The target is a VCBS domain-containing protein from Aeromonas, and the sequence used here may represent a single domain of it. The site combines an exposed loop of mostly small residues with neighboring strands and a short helical region. The binder is an antibody Fv with two chains, VH and VL.

Target sequence: EAKFVAGAGTPSAGALGSLTITEGGAWTYNVANGDVQYLGKGETKVETFVVKSLDGTEHTVTITITGVNDGAEISGADTGAV

Starting design: VH: QVQLVQSGAEVKKPGSSVKVSCKASGYTLTNYAIHWVRQAPGQGLEWIGYIFPLKDNTEYNQKFKDKATITADESTNTAYMELSSLRSEDTAVYYCAREARALEYWGQGTLVTVSS VL: DIQMTQSPSTLSASVGDRVTITCSASSSISLLHWYQQKPGKAPKLLIYTTSNLESGVPARFSGSGSGTEFTLTISSLQPDDFATYYCHQDVNGRTTFGQGTKVEVK

This is the structural model for those sequences.
Amino acid sequence: EAKFVAGAGTPSAGALGSLTITEGGAWTYNVANGDVQYLGKGETKVETFVVKSLDGTEHTVTITITGVNDGAEISGADTGAV
Amino acid sequence: QVQLVQSGAEVKKPGSSVKVSCKASGYTLTNYAIHWVRQAPGQGLEWIGYIFPLKDNTEYNQKFKDKATITADESTNTAYMELSSLRSEDTAVYYCAREARALEYWGQGTLVTVSS
Amino acid sequence: DIQMTQSPSTLSASVGDRVTITCSASSSISLLHWYQQKPGKAPKLLIYTTSNLESGVPARFSGSGSGTEFTLTISSLQPDDFATYYCHQDVNGRTTFGQGTKVEVK
């Protein structure tokens, strides 16, 4: 039984990437490597994405990006499930 | 060092417009959302909207959709907010603020006074 | 839109007191931020994403909460901490501030 409205989550202000979710609640975050290269070492960017279950309940996925010497690192996974 | 420096205070008549600038230094404006927030005398903080130049994205608080216009000039690293059809209720300090994790850097504020 | 209500609106305290400020959301939110503002100055970020201390902010400040209830705590109030505090949420691309809590000398 499908649990989520599949597709793109609604991004926070200034989000560099995008998040998509399947009917089953599996999500994937994508960001162009070039878009995150400007982050200085230790600089933190926080992005949120709101997705909806079929009953209209909202769920938020939080993505944290931290600058490192060779670009940026995402804290936690860049995939997951709600 | 990241800084947001805003244009100076303005005294305006009702019905006129004002354009407030927010010049960024120490980073590239294109890469971050810039928010505008106002504070009427003795009151709390009220969000107006933001611009994110990298994705060409602008959003407004519904209350301000017909009042404020937010733009950016990437060549001068400067964001702007124009307020139209000014009324006495628009008297406030207007701030710009940069978002990466929250609103971590703020401009010094621009007092706009609307009086006859 | 999600409404943010801070309590108390005004708090009288003495140096050394433990101060707790509450921010209540009209519906469940995943995170929020805290700011300090002194008269004539721009707000200053204290806590981002519920519990992360901004660089340069003293360790006596902490944040916690989930769902609809969030708190800012000052473990031992210092003279520099008399100010107004605001909570802030920005999920769904919509930004909402609480009405503020003024912490003043008892």

Residues are numbered sequentially along each chain, not by an antibody scheme. Binder residues carry the label VH or VL, and unlabeled residues belong to the target. All structures and binding effects described here are computed rather than measured.

At the start, VH meets the loop at A13, G14 and L16, and also reaches D35, Y38 and the strand from E43 to V46. VL contacts V50, E58 and T60. Each design is built on and compared with the parent sequence, meaning the best one so far.

## Design 1

In the variant combining VH F52M, VH R98L and VL S30G, predicted recognition of the target is poorer. VH M52 keeps the contact with G14 and adds L16. However, leucine cannot maintain the salt bridge from VH R98 to E43, and glycine gives up the contact of VL S30 with T60. Backbone hydrogen bonds to Y38 and V46 also disappear. These losses probably outweigh the gains, and the swaps are dropped.

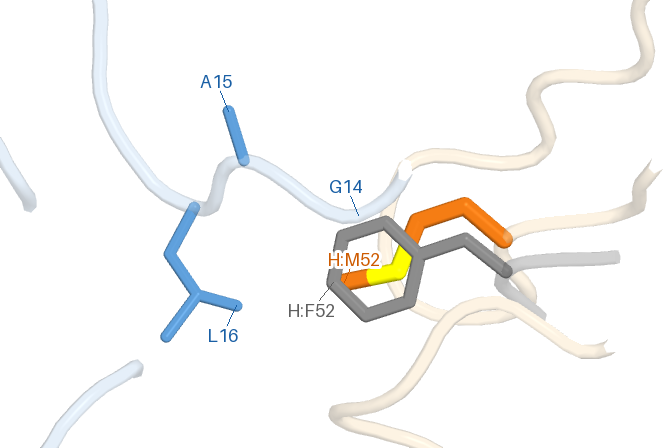
VH F52M beside G14, A15 and L16, with the old side chain gray, the new one orange and target residues blue. In every panel, a dashed line is a polar contact in that particular model; the text goes by what most predictions agree on, which may be fewer bonds.

## Design 2

With VH K55R, VL N92M and VL T95S, modelled engagement of the target intensifies. VH R55, like the lysine, lies against L16, hydrogen-bonds to its backbone and pairs with D35. VL M92 trades a hydrogen bond to E58 for contact with T10 while staying against V50, a plausible setting for a flexible, nonpolar side chain. VL position 95 has no lasting contact before or after. Hydrogen bonds also appear from VH R101 to the T44 backbone and from VL S30 to T60. No swap can be credited alone, and all three carry forward.

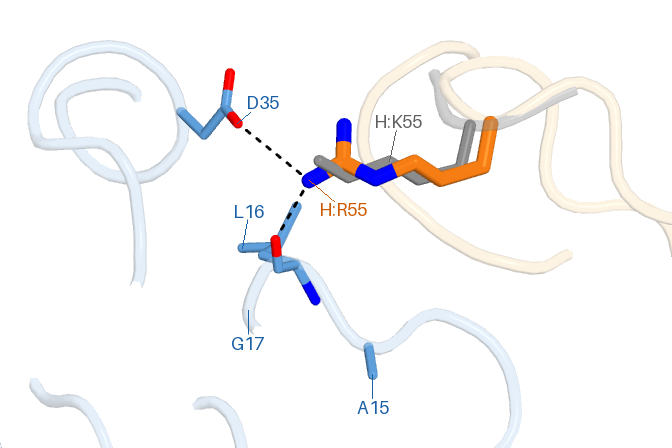
VH K55R beside L16 and D35.

## Design 3

Together, VH A100V, VL S30R and VL Y48M are predicted to render the binder far less potent. In the parent sequence, VH A100 pairs backbone to backbone with V46, VL Y48 rests against V46, and VL S30 hydrogen-bonds to T60. The variant cannot be placed reliably on the target, so its contacts are unknown. Crowding by valine or arginine is only a possibility, and the parent sequence stays.

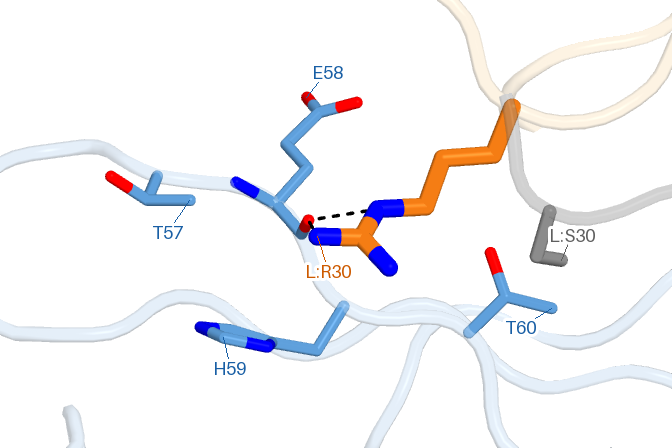
VL S30R with target residues T57 to T60.

## Design 4

Against the parent sequence, the variant with VL T49M, VL M92L and VL G93M ranks lower for predicted binding. VL M49 makes fuller contact with V46, VL L92 still meets T10 and V50, and VL M93 only grazes the loop, as glycine does. Elsewhere, bonds to E43 form, while VH E99 leaves A13 and VH R101 loses its hydrogen bond to T44. These mixed changes offer no clear cause, and none of the swaps is kept.

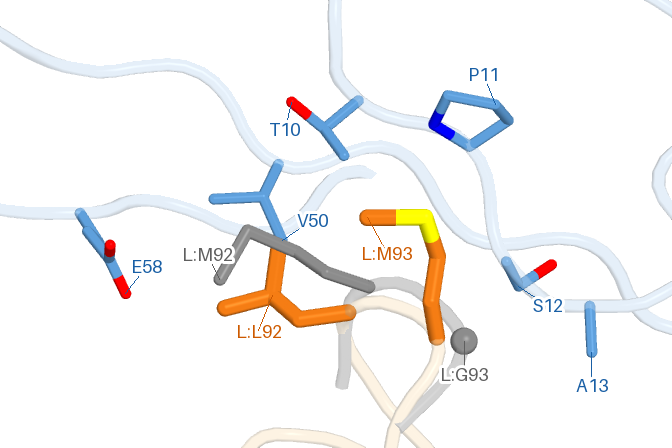
VL M92L and VL G93M near T10 to A13, V50 and E58.

## Design 5

In the VH Y50W variant, the computed association with the target is about as strong as in the parent sequence. Both rings sit against A13, whose lone methyl group probably offers little extra surface to the larger tryptophan. Tyrosine stays.

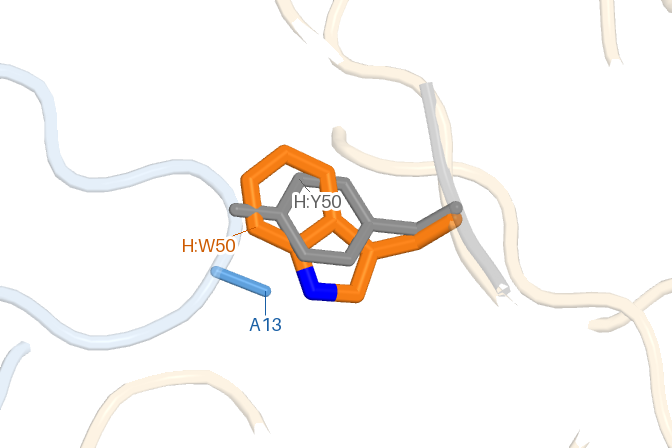
VH Y50W beside A13.

## Design 6

Calculations indicate that VH F52Q disfavors complex formation. Glutamine keeps the contact with G14 and adds L16, so touching more residues is not enough. A flat aromatic ring probably covers the exposed glycine backbone better than a flexible amide, which is costly to remove from water. Phenylalanine is retained.

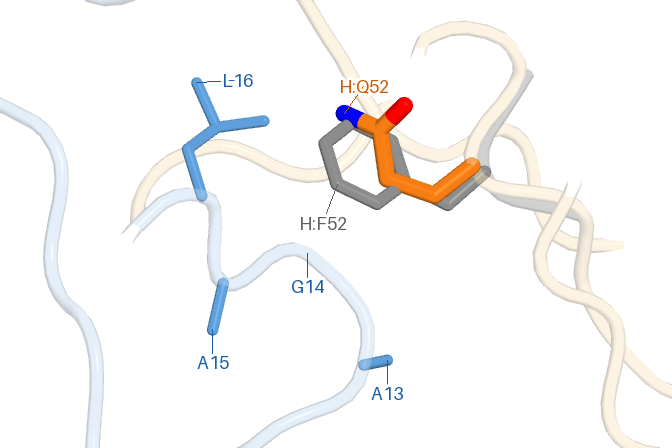
VH F52Q beside the loop from A13 to L16.

## Design 7

In the VH N57R variant, predicted recognition of the target is better. The asparagine in CDR-H2 makes no stable contact, whereas arginine lies along P11 and A13 and hydrogen-bonds to the backbone of S12, A13 and A15. Its reach and multiple donors appear well suited to a loop whose small side chains leave carbonyls accessible. VH F52 also gains L16, although VH E99 loses A13 and VH R101 its hydrogen bond to T44. The swap joins the parent sequence.

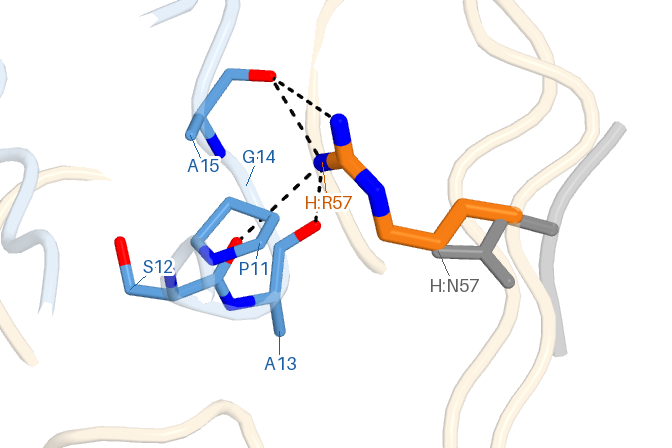
VH N57R beside the loop from P11 to A15.

## Design 8

With VH Y32K and VL M92Q, modelled engagement wanes sharply. VH K32 still meets Y38, but without an aromatic ring. VL Q92 keeps V50 and exchanges T10 for a hydrogen bond to E58. Beyond the swaps, VH N31 loses its hold on Y38 and VH A100 its backbone bond to V46, suggesting a wider disturbance that cannot be assigned to either change. Both are discarded.

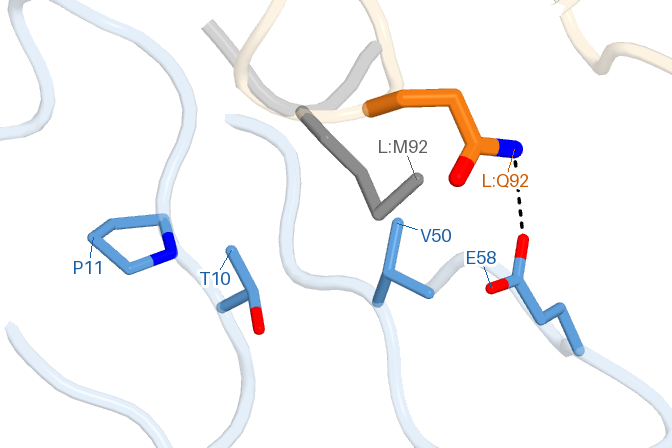
VL M92Q among T10, P11, V50 and E58.

## Design 9

VH Y50W, VH R55K and VL G93D together are expected to make the binder less potent. The two VH positions preserve their contacts, and VL D93 remains at the fringe of the loop. VH R57, however, loses P11 and its hydrogen bonds to A13 and A15. That disruption may explain the decline, though its source is unresolved, since design 5 tests the tryptophan only without VH R57. The parent sequence stands.

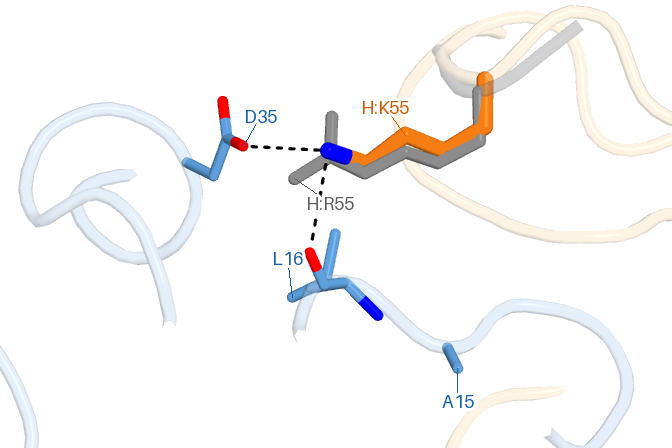
VH R55K beside A15, L16 and D35.

## Design 10

The variant with VH N31D, VL V91G and VL M92N ranks below the parent sequence for computed binding. VH D31 preserves the contacts with Y38, and VL G91 replaces glancing contacts with a backbone hydrogen bond to T48. VL N92 loses T10 and only brushes V50. Reduced nonpolar contact there is a plausible cost, though the other swaps may contribute. None carries forward.

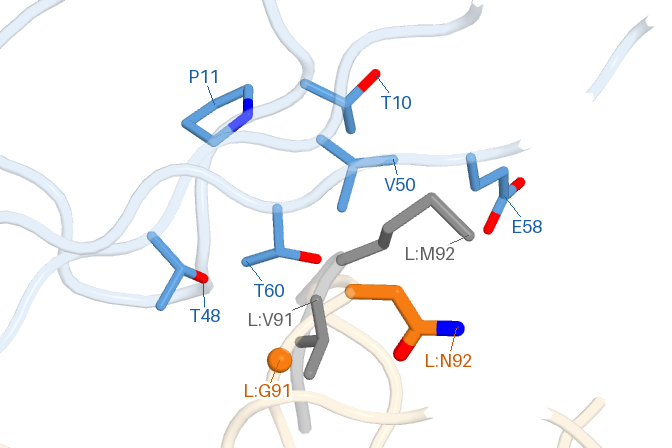
VL M92N and VL V91G near T10, T48, V50 and T60.

## Design 11

With VH L54K and VL Y48F, the predicted bond with the target is stronger than in the parent sequence. VH K54 settles against L16, which the leucine hardly reaches, and its charge may complement nearby D35, although no salt bridge is seen. VL position 48, in the framework, has no persistent contact with either ring here, while VH R101 gains contact with T44. The contributions cannot be separated, and both swaps are adopted.

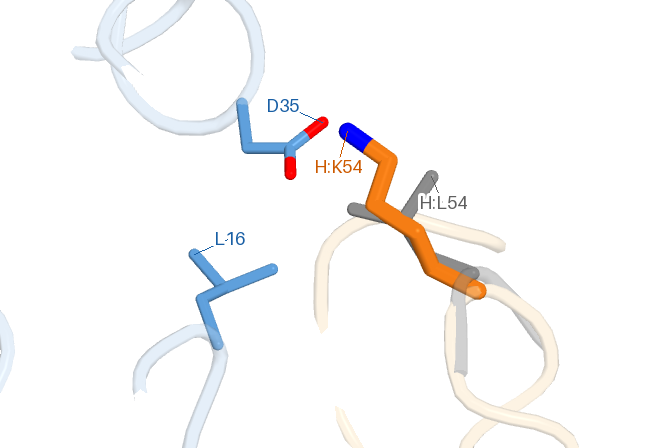
VH L54K near L16 and D35.

## Design 12

Calculations indicate that VH A100Y strongly disfavors complex formation. Tyrosine hydrogen-bonds to T44 and leans on K45 and V46, but the backbone pairing with V46 is gone. VH N31 also loses its hydrogen bond to Y38, and VH R101 its contact with T44. The bulky ring probably pushes CDR-H3 away from its close fit along the strand. Alanine stays.

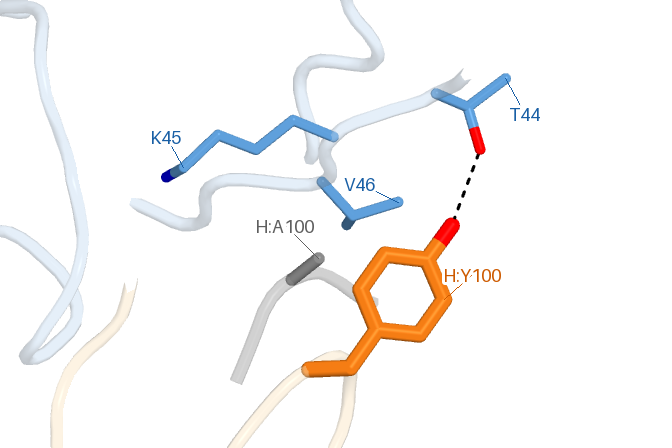
VH A100Y beside T44, K45 and V46.

## Design 13

In the variant with VH N31L and VH Y32R, predicted recognition is far poorer. Both positions keep their contacts with Y38, and VH R32 adds a hydrogen bond to it and a salt bridge to E43. VH K54 also pairs with D35. The contacts do not explain this large decline, although design 8 likewise removes the ring of VH Y32. Neither swap is kept.

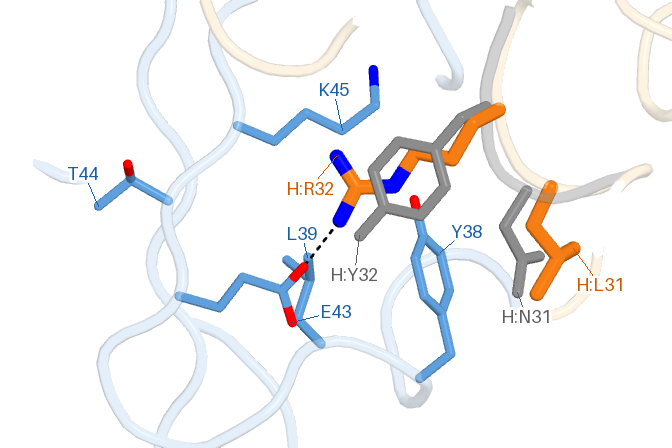
VH Y32R and VH N31L near Y38, L39 and E43.

## Design 14

Modelled engagement by the VH H35F variant persists essentially unchanged. Phenylalanine rests against A13, which histidine only skims, and VH F52 also reaches A13. Further covering this small residue seems to add little, so histidine remains.

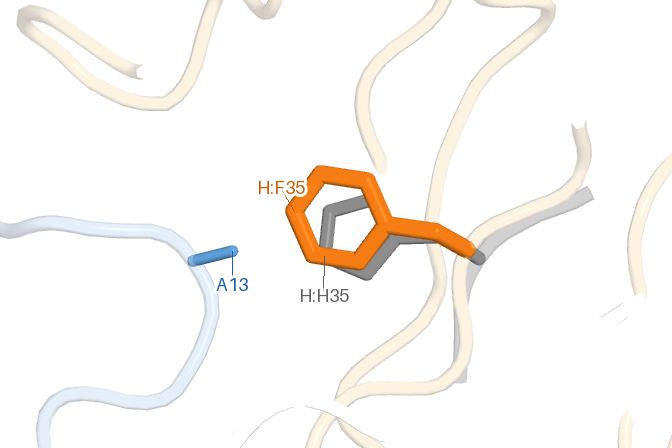
VH H35F beside A13.

## Design 15

VH Y50F is predicted to leave the binder about equally potent. The ring still meets A13, suggesting that the hydroxyl is dispensable. VH R57 loses P11 and its hydrogen bond to A15 without evident cost, so those two contacts may not be essential. The parent sequence is retained.

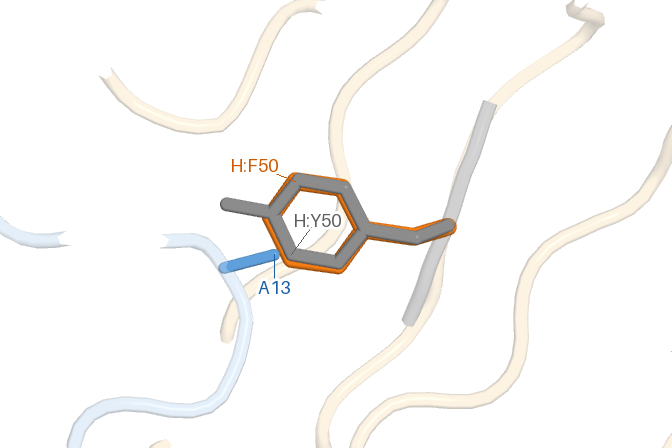
VH Y50F beside A13.

## The resulting binder

The best overall is design 11, which ranks far above the start in predicted binding and has a confidently modelled interface. It carries VH L54K, VH K55R, VH N57R, VL Y48F, VL N92M and VL T95S.

Final design: VH: QVQLVQSGAEVKKPGSSVKVSCKASGYTLTNYAIHWVRQAPGQGLEWIGYIFPKRDRTEYNQKFKDKATITADESTNTAYMELSSLRSEDTAVYYCAREARALEYWGQGTLVTVSS VL: DIQMTQSPSTLSASVGDRVTITCSASSSISLLHWYQQKPGKAPKLLIFTTSNLESGVPARFSGSGSGTEFTLTISSLQPDDFATYYCHQDVMGRSTFGQGTKVEVK

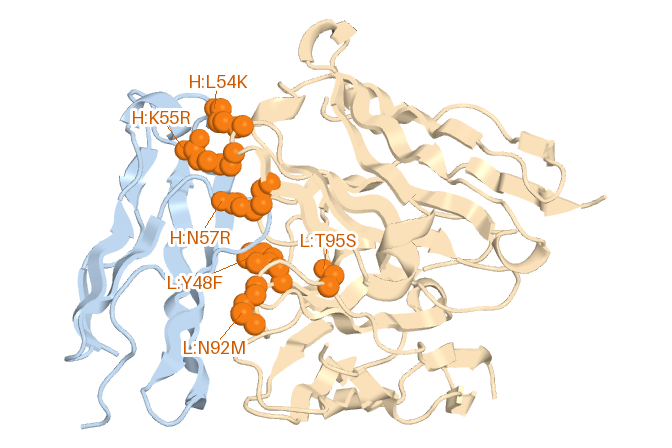
The final complex, with the target pale blue, the binder pale orange and side chains that differ from the start as orange spheres.

The predictions favor a binder that grips the loop from P11 to L16 with a basic and aromatic CDR-H2. The clearest evidence supports arginine at VH 57 to bond with the loop backbone, and phenylalanine at VH 52 over G14. At VH 50, tyrosine, phenylalanine and tryptophan each serve about equally against A13. Lysine at VH 54 and arginine at VH 55 appear to suit L16 and D35, as methionine at VL 92 suits T10 and V50, though these preferences come only from combined swaps.

Elsewhere, the predictions favor a small alanine at VH 100 for backbone pairing with V46 and, less directly, asparagine and tyrosine at VH 31 and VH 32 against Y38, and serine at VL 30 against T60. They argue against bulk at VH 100, glutamine at VH 52 and, tentatively, positive charge at VH 32. Extra side-chain contacts do not compensate in any design that loses the backbone hydrogen bonds to Y38 and V46.